Side-chain swaps in a minibinder against a LytTR family regulator

This site asks a helical binder to cover a patch of strands and loops where aromatic and aliphatic side chains lie among charged ones, many of them acidic. Covering the greasy parts means taking water away from their polar neighbours too. The target is a LytTR family transcriptional regulator from Bacillota, possibly a single domain of it, and the binder has 74 residues.

Target sequence: MVSILRSFDKKLIGNKGGKTHIIDFKDALYFDSVDKTSFIYTMDNVYETALKLYEIEERLSGMGFFRSSKSQIVNIAKISSLCPDFGGRIEVTLQNGEKLIVSRKYAKELKERLNL

Starting binder: QEETFDVNGVEKTRSELREIGAEVAEELDRSGDSSAREIRATIERRMGEDLDPSVLQLIKRFAAQRLAELAAAR

Structure prediction before any mutation:
Amino acid sequence: MVSILRSFDKKLIGNKGGKTHIIDFKDALYFDSVDKTSFIYTMDNVYETALKLYEIEERLSGMGFFRSSKSQIVNIAKISSLCPDFGGRIEVTLQNGEKLIVSRKYAKELKERLNL
Amino acid sequence: QEETFDVNGVEKTRSELREIGAEVAEELDRSGDSSAREIRATIERRMGEDLDPSVLQLIKRFAAQRLAELAAAR
């Protein structure tokens, strides 16, 4: 008898097309928010979530998620490359080819976390 | 004055970017394919492939927001 692993896993609830989806946090590439609504981005999909970014940050603490701007959290495990950008920003490329900007305020902390 | 963004040498306001995002969302809603890939592809088709990533991200956020509103209205 295997243990009840589902009750200890971190799962996220995302909504798309009127359906509720259960999303493993490891599949999230990044989160962002606009006008108090948060979104979960996976390889192929965008879902709406009821969680605020600070709640996501708290729930996923210690799991490789990094606050990359006022309105954005990125999954470090899903970064494929980093490139300096103008103004002290860092451009990160995710595994699906998407590019995100880590703002100047957060760029120093990202470098430290990655030993760069 | 409303915040502005440089879009390939043209200044656009946050409101203009919101309108663009809403148009992208409405197009995708009509086509039935609102995947993350199609959102990005549609923005790039309308605005150009060399957008500053922060501008692209903002338009994507507005599009995702509008898509959620359209879905809720059904």

All structures and binding outcomes here are computational estimates, and none has been measured. Each mutant is made from, and compared with, the best design so far, which I call the baseline.

Leu56→Arg, in binder helix 3, is predicted to bind more tightly. The leucine has no steady contact with the target, and the arginine only grazes target Lys99, while binder Arg40 loses a hydrogen bond to the backbone of target Gly97. These contacts do not explain the gain. Arg56 goes into the baseline.

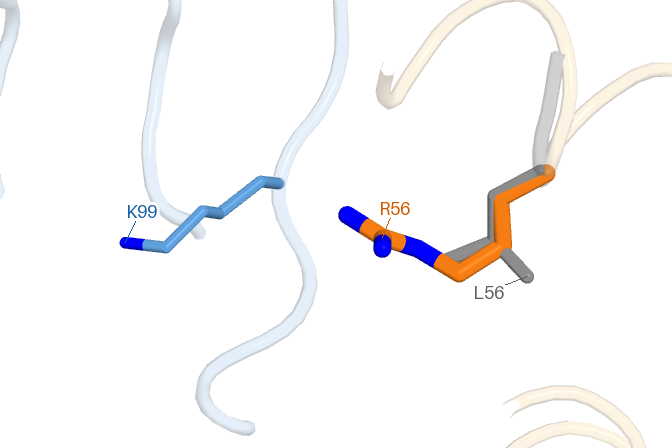
Leu56→Arg beside target Lys99, with the old side chain in gray, the new one in orange and the target in blue. Only one of the repeated predictions is pictured each time, with dashes for its possible hydrogen bonds; the description keeps to bonds found in a majority of the models.

With Gln65→Lys, further along helix 3, computed binding goes up sharply. The glutamine lies against target Val34 and Phe39 and hydrogen-bonds to target Asp35. The lysine rests against all three and makes its hydrogen bond to target Thr37. Its methylenes probably suit the nonpolar patch while carrying a positive, hydrogen-bonding tip into acidic surroundings. Lys65 is kept.

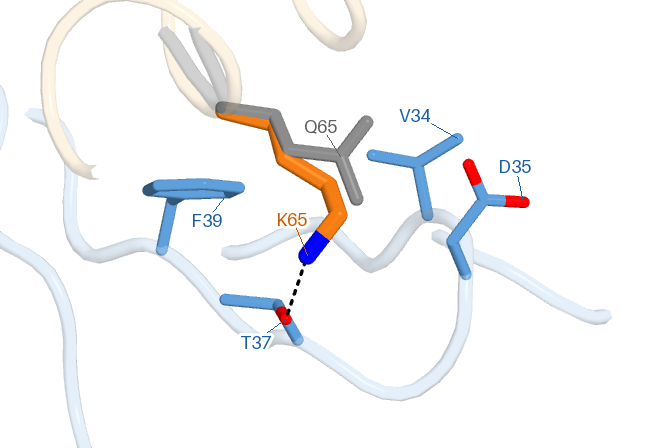
Gln65→Lys with target Val34, Asp35, Thr37 and Phe39.

Arg18→Pro, in helix 1, is expected to hurt badly. The arginine forms a salt bridge with target Asp35, whereas proline makes no lasting contact, and the bond from binder Lys65 to target Thr37 goes too. Proline also lacks the backbone NH that a helix uses, so lost charge and a disturbed helix could both contribute. Arg18 stays.

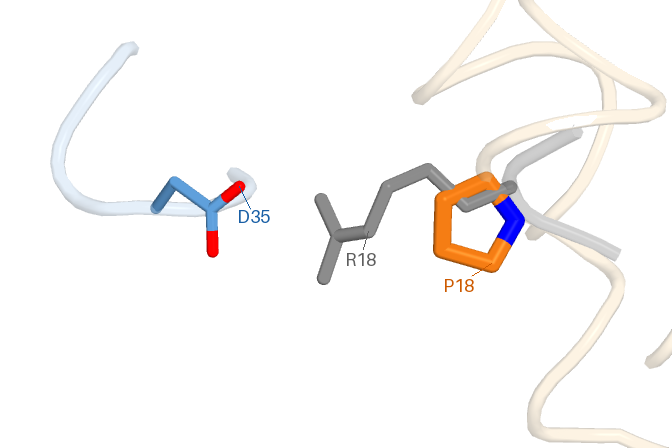
Arg18→Pro with target Asp35.

Ser35→Leu, in the loop leading into helix 2, is predicted to destabilize the complex severely. Neither side chain does much directly: serine brushes target Lys16 and Asp44, and leucine brushes target Asp44 and Asn45. Next door, however, binder Ala36 loses its backbone-to-backbone hydrogen bond with Asp44 and its contact with Asn45. I suspect the bulkier residue shifts the start of the helix away from that target loop. The serine is retained.

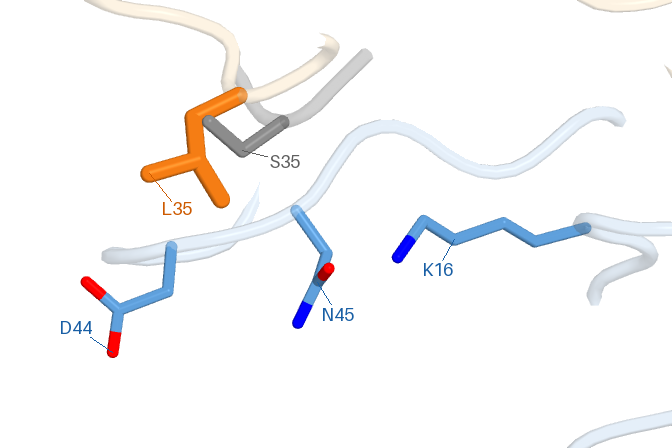
Ser35→Leu near target Lys16, Asp44 and Asn45.

For Lys65→Phe, predicted binding is greatly reduced. The ring covers target Val34, Asp35, Thr37 and Phe39, so there is no shortage of contact, but it cannot make the lysine's hydrogen bond to Thr37. The likely cost is covering polar target groups while offering them nothing polar in return. The baseline keeps its lysine.

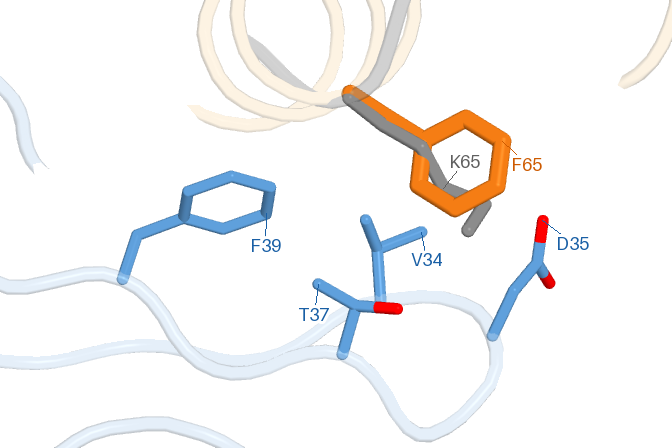
Lys65→Phe with target Val34, Asp35, Thr37 and Phe39.

Arg37→Ala, in helix 2, leaves predicted binding about unchanged. A salt bridge to target Asp44 disappears, and the alanine puts nothing in its place. Ion pairs often barely repay the cost of shedding their water, which may be the case here. The swap is not carried forward.

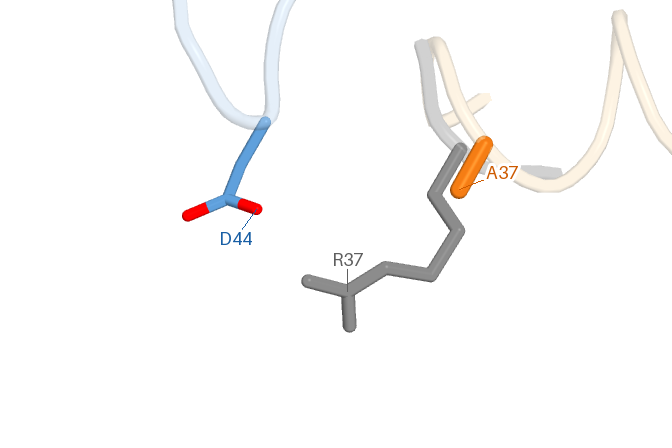
Arg37→Ala with target Asp44.

Arg40→Tyr, a turn further along helix 2, is predicted to bind more weakly. In this baseline the arginine hydrogen-bonds to the backbone of target Asn96 and Gly97, while the tyrosine simply leans on target Glu98. A flexible chain ending in a guanidinium seems better able to reach backbone carbonyls than a rigid ring. Arg40 remains.

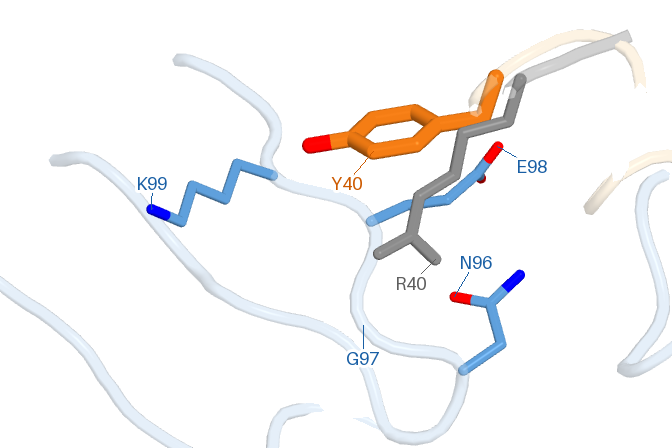
Arg40→Tyr with target Asn96, Gly97, Glu98 and Lys99.

Arg56→Leu restores the starting residue, and computed binding hardly moves. Only the glancing contact with target Lys99 is lost. The earlier advantage of arginine thus does not show up with binder Lys65 present, which suggests it depends on the background. The baseline still carries Arg56.

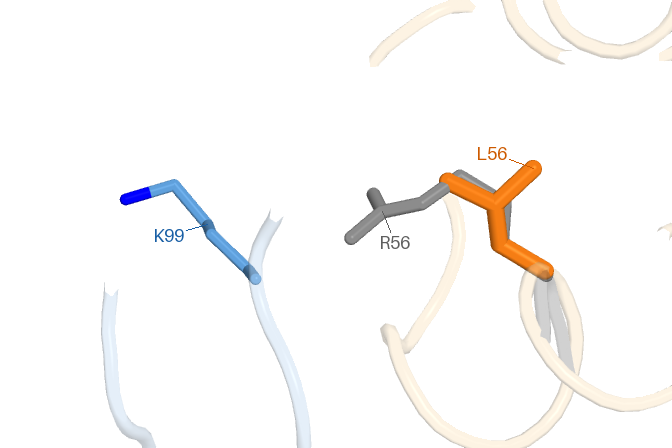
Arg56→Leu beside target Lys99.

With Arg40→Leu, computed binding goes down. The hydrogen bonds to the backbone of target Asn96 and Gly97 vanish, and leucine finds no steady partner. An aromatic and an aliphatic replacement both fall short, which points to the arginine's reach and hydrogen-bond donors as the useful features. The leucine is dropped.

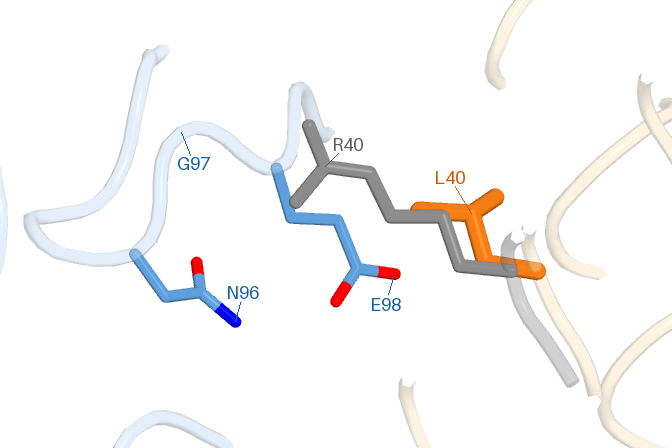
Arg40→Leu with target Asn96, Gly97 and Glu98.

Ile39→Val, in helix 2, is expected to make little difference. The shorter side chain gives up a faint contact with target Val46. Elsewhere, binder Ala36 lets go of target Asp44 and Asn45, and binder Ser54 of target Ile101. In exchange, binder Arg40 meets target Lys99, binder Lys60 pairs with target Asp32, and binder Arg61 hydrogen-bonds to target Gln72. The gains and losses may roughly cancel, and Ile39 stays.

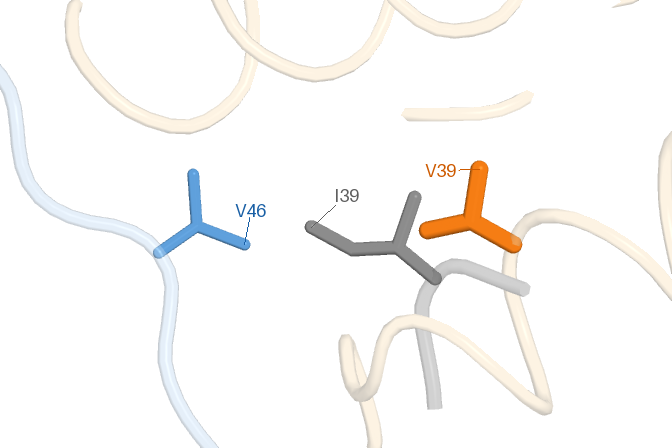
Ile39→Val with target Val46.

Ala36→Asn, at the start of helix 2, is predicted to stabilize the complex substantially. The asparagine preserves the alanine's main-chain hydrogen bond with target Asp44 and its contact with Asn45, and adds a hydrogen bond to the backbone of target Thr42 and contact with Val46. Its neighbours engage as well: binder Ser34 gains a backbone hydrogen bond to target Lys16, binder Ile39 settles on target Val46, and binder Arg40 on target Glu98. The small amide appears to pin this whole stretch against the target. Asn36 joins the baseline.

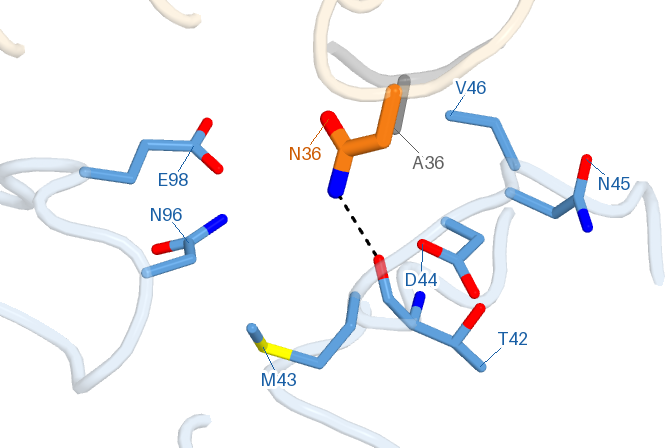
Ala36→Asn with target Thr42 through Val46, Asn96 and Glu98.

Gln57→Arg, in helix 3, is predicted to bind far more weakly. The glutamine hydrogen-bonds to target Tyr30 and lies against target Leu100. The arginine touches both, but trades the Tyr30 bond for a salt bridge with target Asp32 and a hydrogen bond to target Gln72. Binder Ser54 comes off target Ile101, and binder Asp52 moves away from the like charge of target Asp85. On paper that looks a fair trade, so the contacts do not explain so large a drop, though crowding is possible. Gln57 is retained.

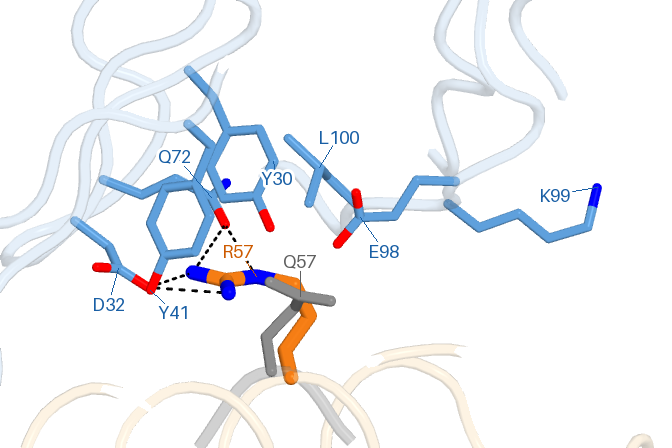
Gln57→Arg among target residues including Tyr30, Asp32, Gln72 and Leu100.

After Arg61→Tyr, a turn along the same helix, predicted binding is essentially unchanged. The arginine lies over target Asp32 and Val34, forming a salt bridge with the former. The tyrosine spreads over target Asp32 through Asp35, Thr37 and Phe39, and hydrogen-bonds to the backbone of Asp35 and Thr37. Among other shifts, binder Gln57 picks up a hydrogen bond to target Asp32 and binder Phe62 leaves target Val34. The wider footprint seems only to offset what is lost, and the baseline keeps Arg61.

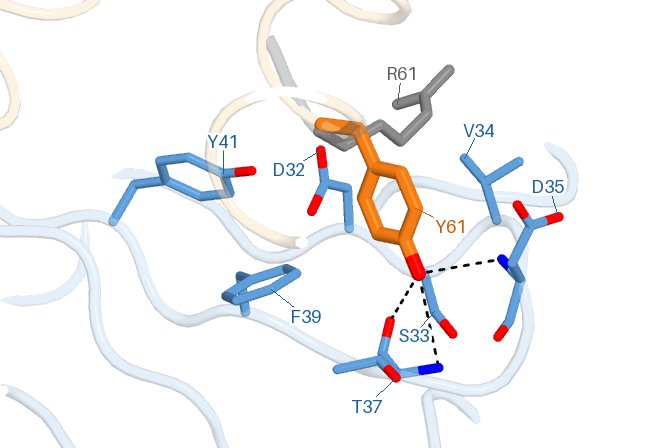
Arg61→Tyr with target Asp32 through Asp35, Thr37, Phe39 and Tyr41.

Pro53→Tyr, at the start of helix 3, is expected neither to help nor to hurt. Proline sits on target Lys99 and Ile101. Tyrosine sits on target Leu100 and Ile101, hydrogen-bonding to target Gln72 and the Ile101 backbone. The charges rearrange too: binder Arg14 and Arg40 pair with target Asp35 and Glu98 respectively, while binder Asp52 loses both its salt bridge with target Arg89 and its closeness to target Asp85. This may be another even exchange, and the proline stays.

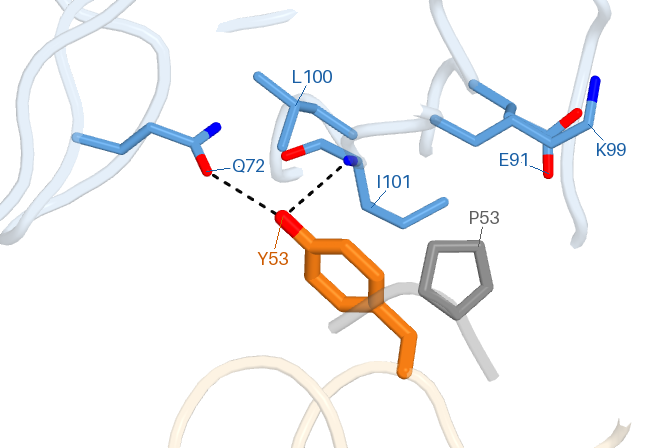
Pro53→Tyr with target Gln72, Glu91, Lys99, Leu100 and Ile101.

Asn36→Gly sends computed binding steeply down. Glycine keeps the main-chain bond with target Asp44 but loses the bond to target Thr42 and the contacts with Asn45 and Val46. Binder Ser34 and Ile39 also release target Lys16 and Val46. The main-chain bond alone apparently cannot hold this region, and glycine's flexibility may loosen the helix further. Asn36 remains.

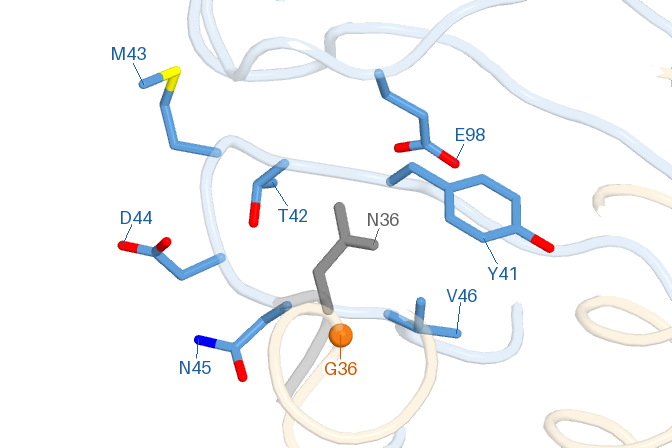
Asn36→Gly with target Tyr41 through Val46 and Glu98.

Arg37→Tyr is predicted to bind about as tightly as the baseline. The arginine now only skims target Asp44, and the tyrosine has no steady partner. Elsewhere, binder Arg14 pairs with target Asp35 and binder Arg61 reaches target Ser33. Together with the alanine mutant, this suggests that binder position 37 contributes little. The swap is not adopted.

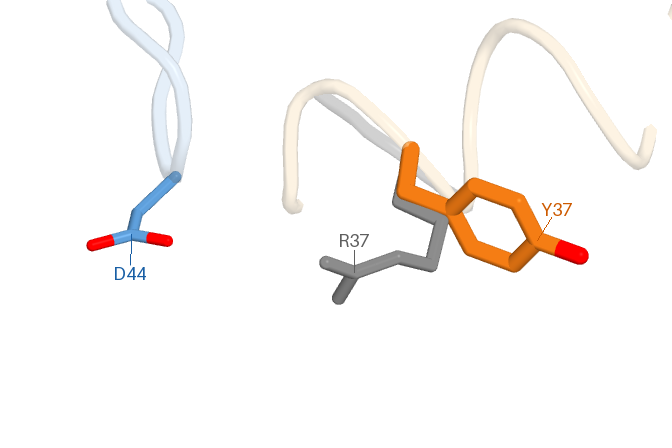
Arg37→Tyr with target Asp44.

With Lys65→Tyr, computed binding stays about level. In this baseline the lysine rests on target Val34 and Phe39 without its earlier bond to target Thr37. The tyrosine covers those residues and target Asp35, just as phenylalanine did. Its hydroxyl may make the ring more acceptable among polar groups, although no hydrogen bond is seen. The two aromatic mutants also come from different baselines, so the hydroxyl cannot be singled out. Lys65 stays.

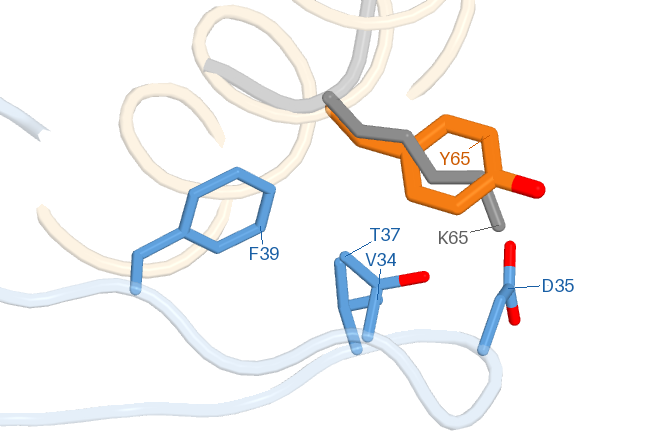
Lys65→Tyr with target Val34, Asp35, Thr37 and Phe39.

For Asn36→Leu, predicted binding is reduced. Leucine keeps the main-chain bond with target Asp44 and touches target Tyr41, Asp44, Asn45 and Glu98, but its side chain cannot hydrogen-bond to target Thr42. Binder Ala64, Ala68 and Ala71 gain contacts, while binder Ile39 and Ser54 come off target Val46 and Ile101. The drop is smaller than with glycine, so filling the space probably helps, with the amide supplying something that bulk does not. The asparagine is kept.

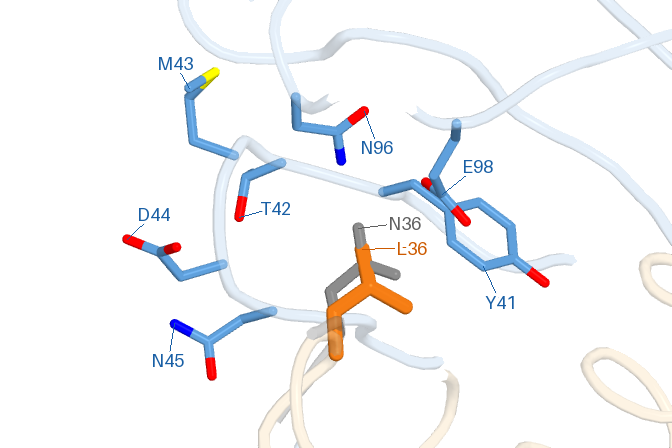
Asn36→Leu with target Tyr41 through Asn45, Asn96 and Glu98.

The best design of the series is Ala36→Asn + Leu56→Arg + Gln65→Lys. It is predicted to bind far more tightly than the start, and its interface is modelled with confidence.

Final binder: QEETFDVNGVEKTRSELREIGAEVAEELDRSGDSSNREIRATIERRMGEDLDPSVRQLIKRFAAKRLAELAAAR

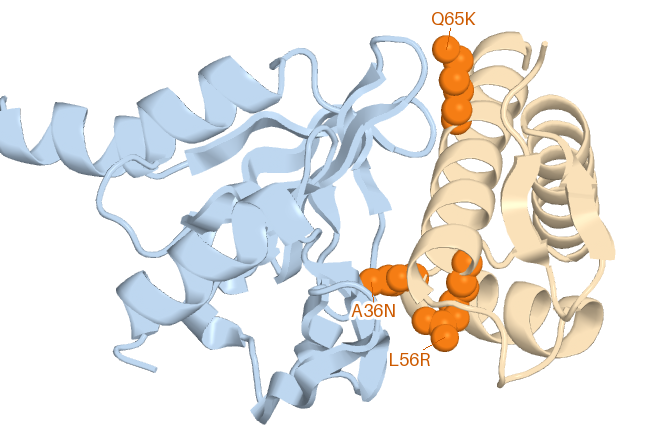
The whole final complex, with the target in pale blue, the binder in pale orange and the side chains that differ from the start as orange spheres.

On this target, the predictions favor side chains that lie against the surface and also bring a polar group to it. At binder position 36 that means a compact amide able to reach the backbone of target Thr42, with serine preferred to leucine beside it at 35. At binder position 65 it means a long side chain over target Val34 and Phe39 with a polar end: lysine does much better than glutamine, and tyrosine is tolerated. The predictions also favor keeping binder Arg18 against target Asp35, binder Arg40 against the target backbone around Asn96, and binder Gln57 against target Tyr30 and Leu100.

Binder positions 37, 39, 53 and 61 accept the swaps tried with little predicted change, and the case for arginine at 56 is mixed. In the binder, the predictions argue against proline at 18, leucine at 35, glycine or leucine at 36, tyrosine or leucine at 40, arginine at 57 and phenylalanine at 65. Extra contact or a new salt bridge does not by itself improve predicted binding, particularly when it displaces a hydrogen bond that is already in place.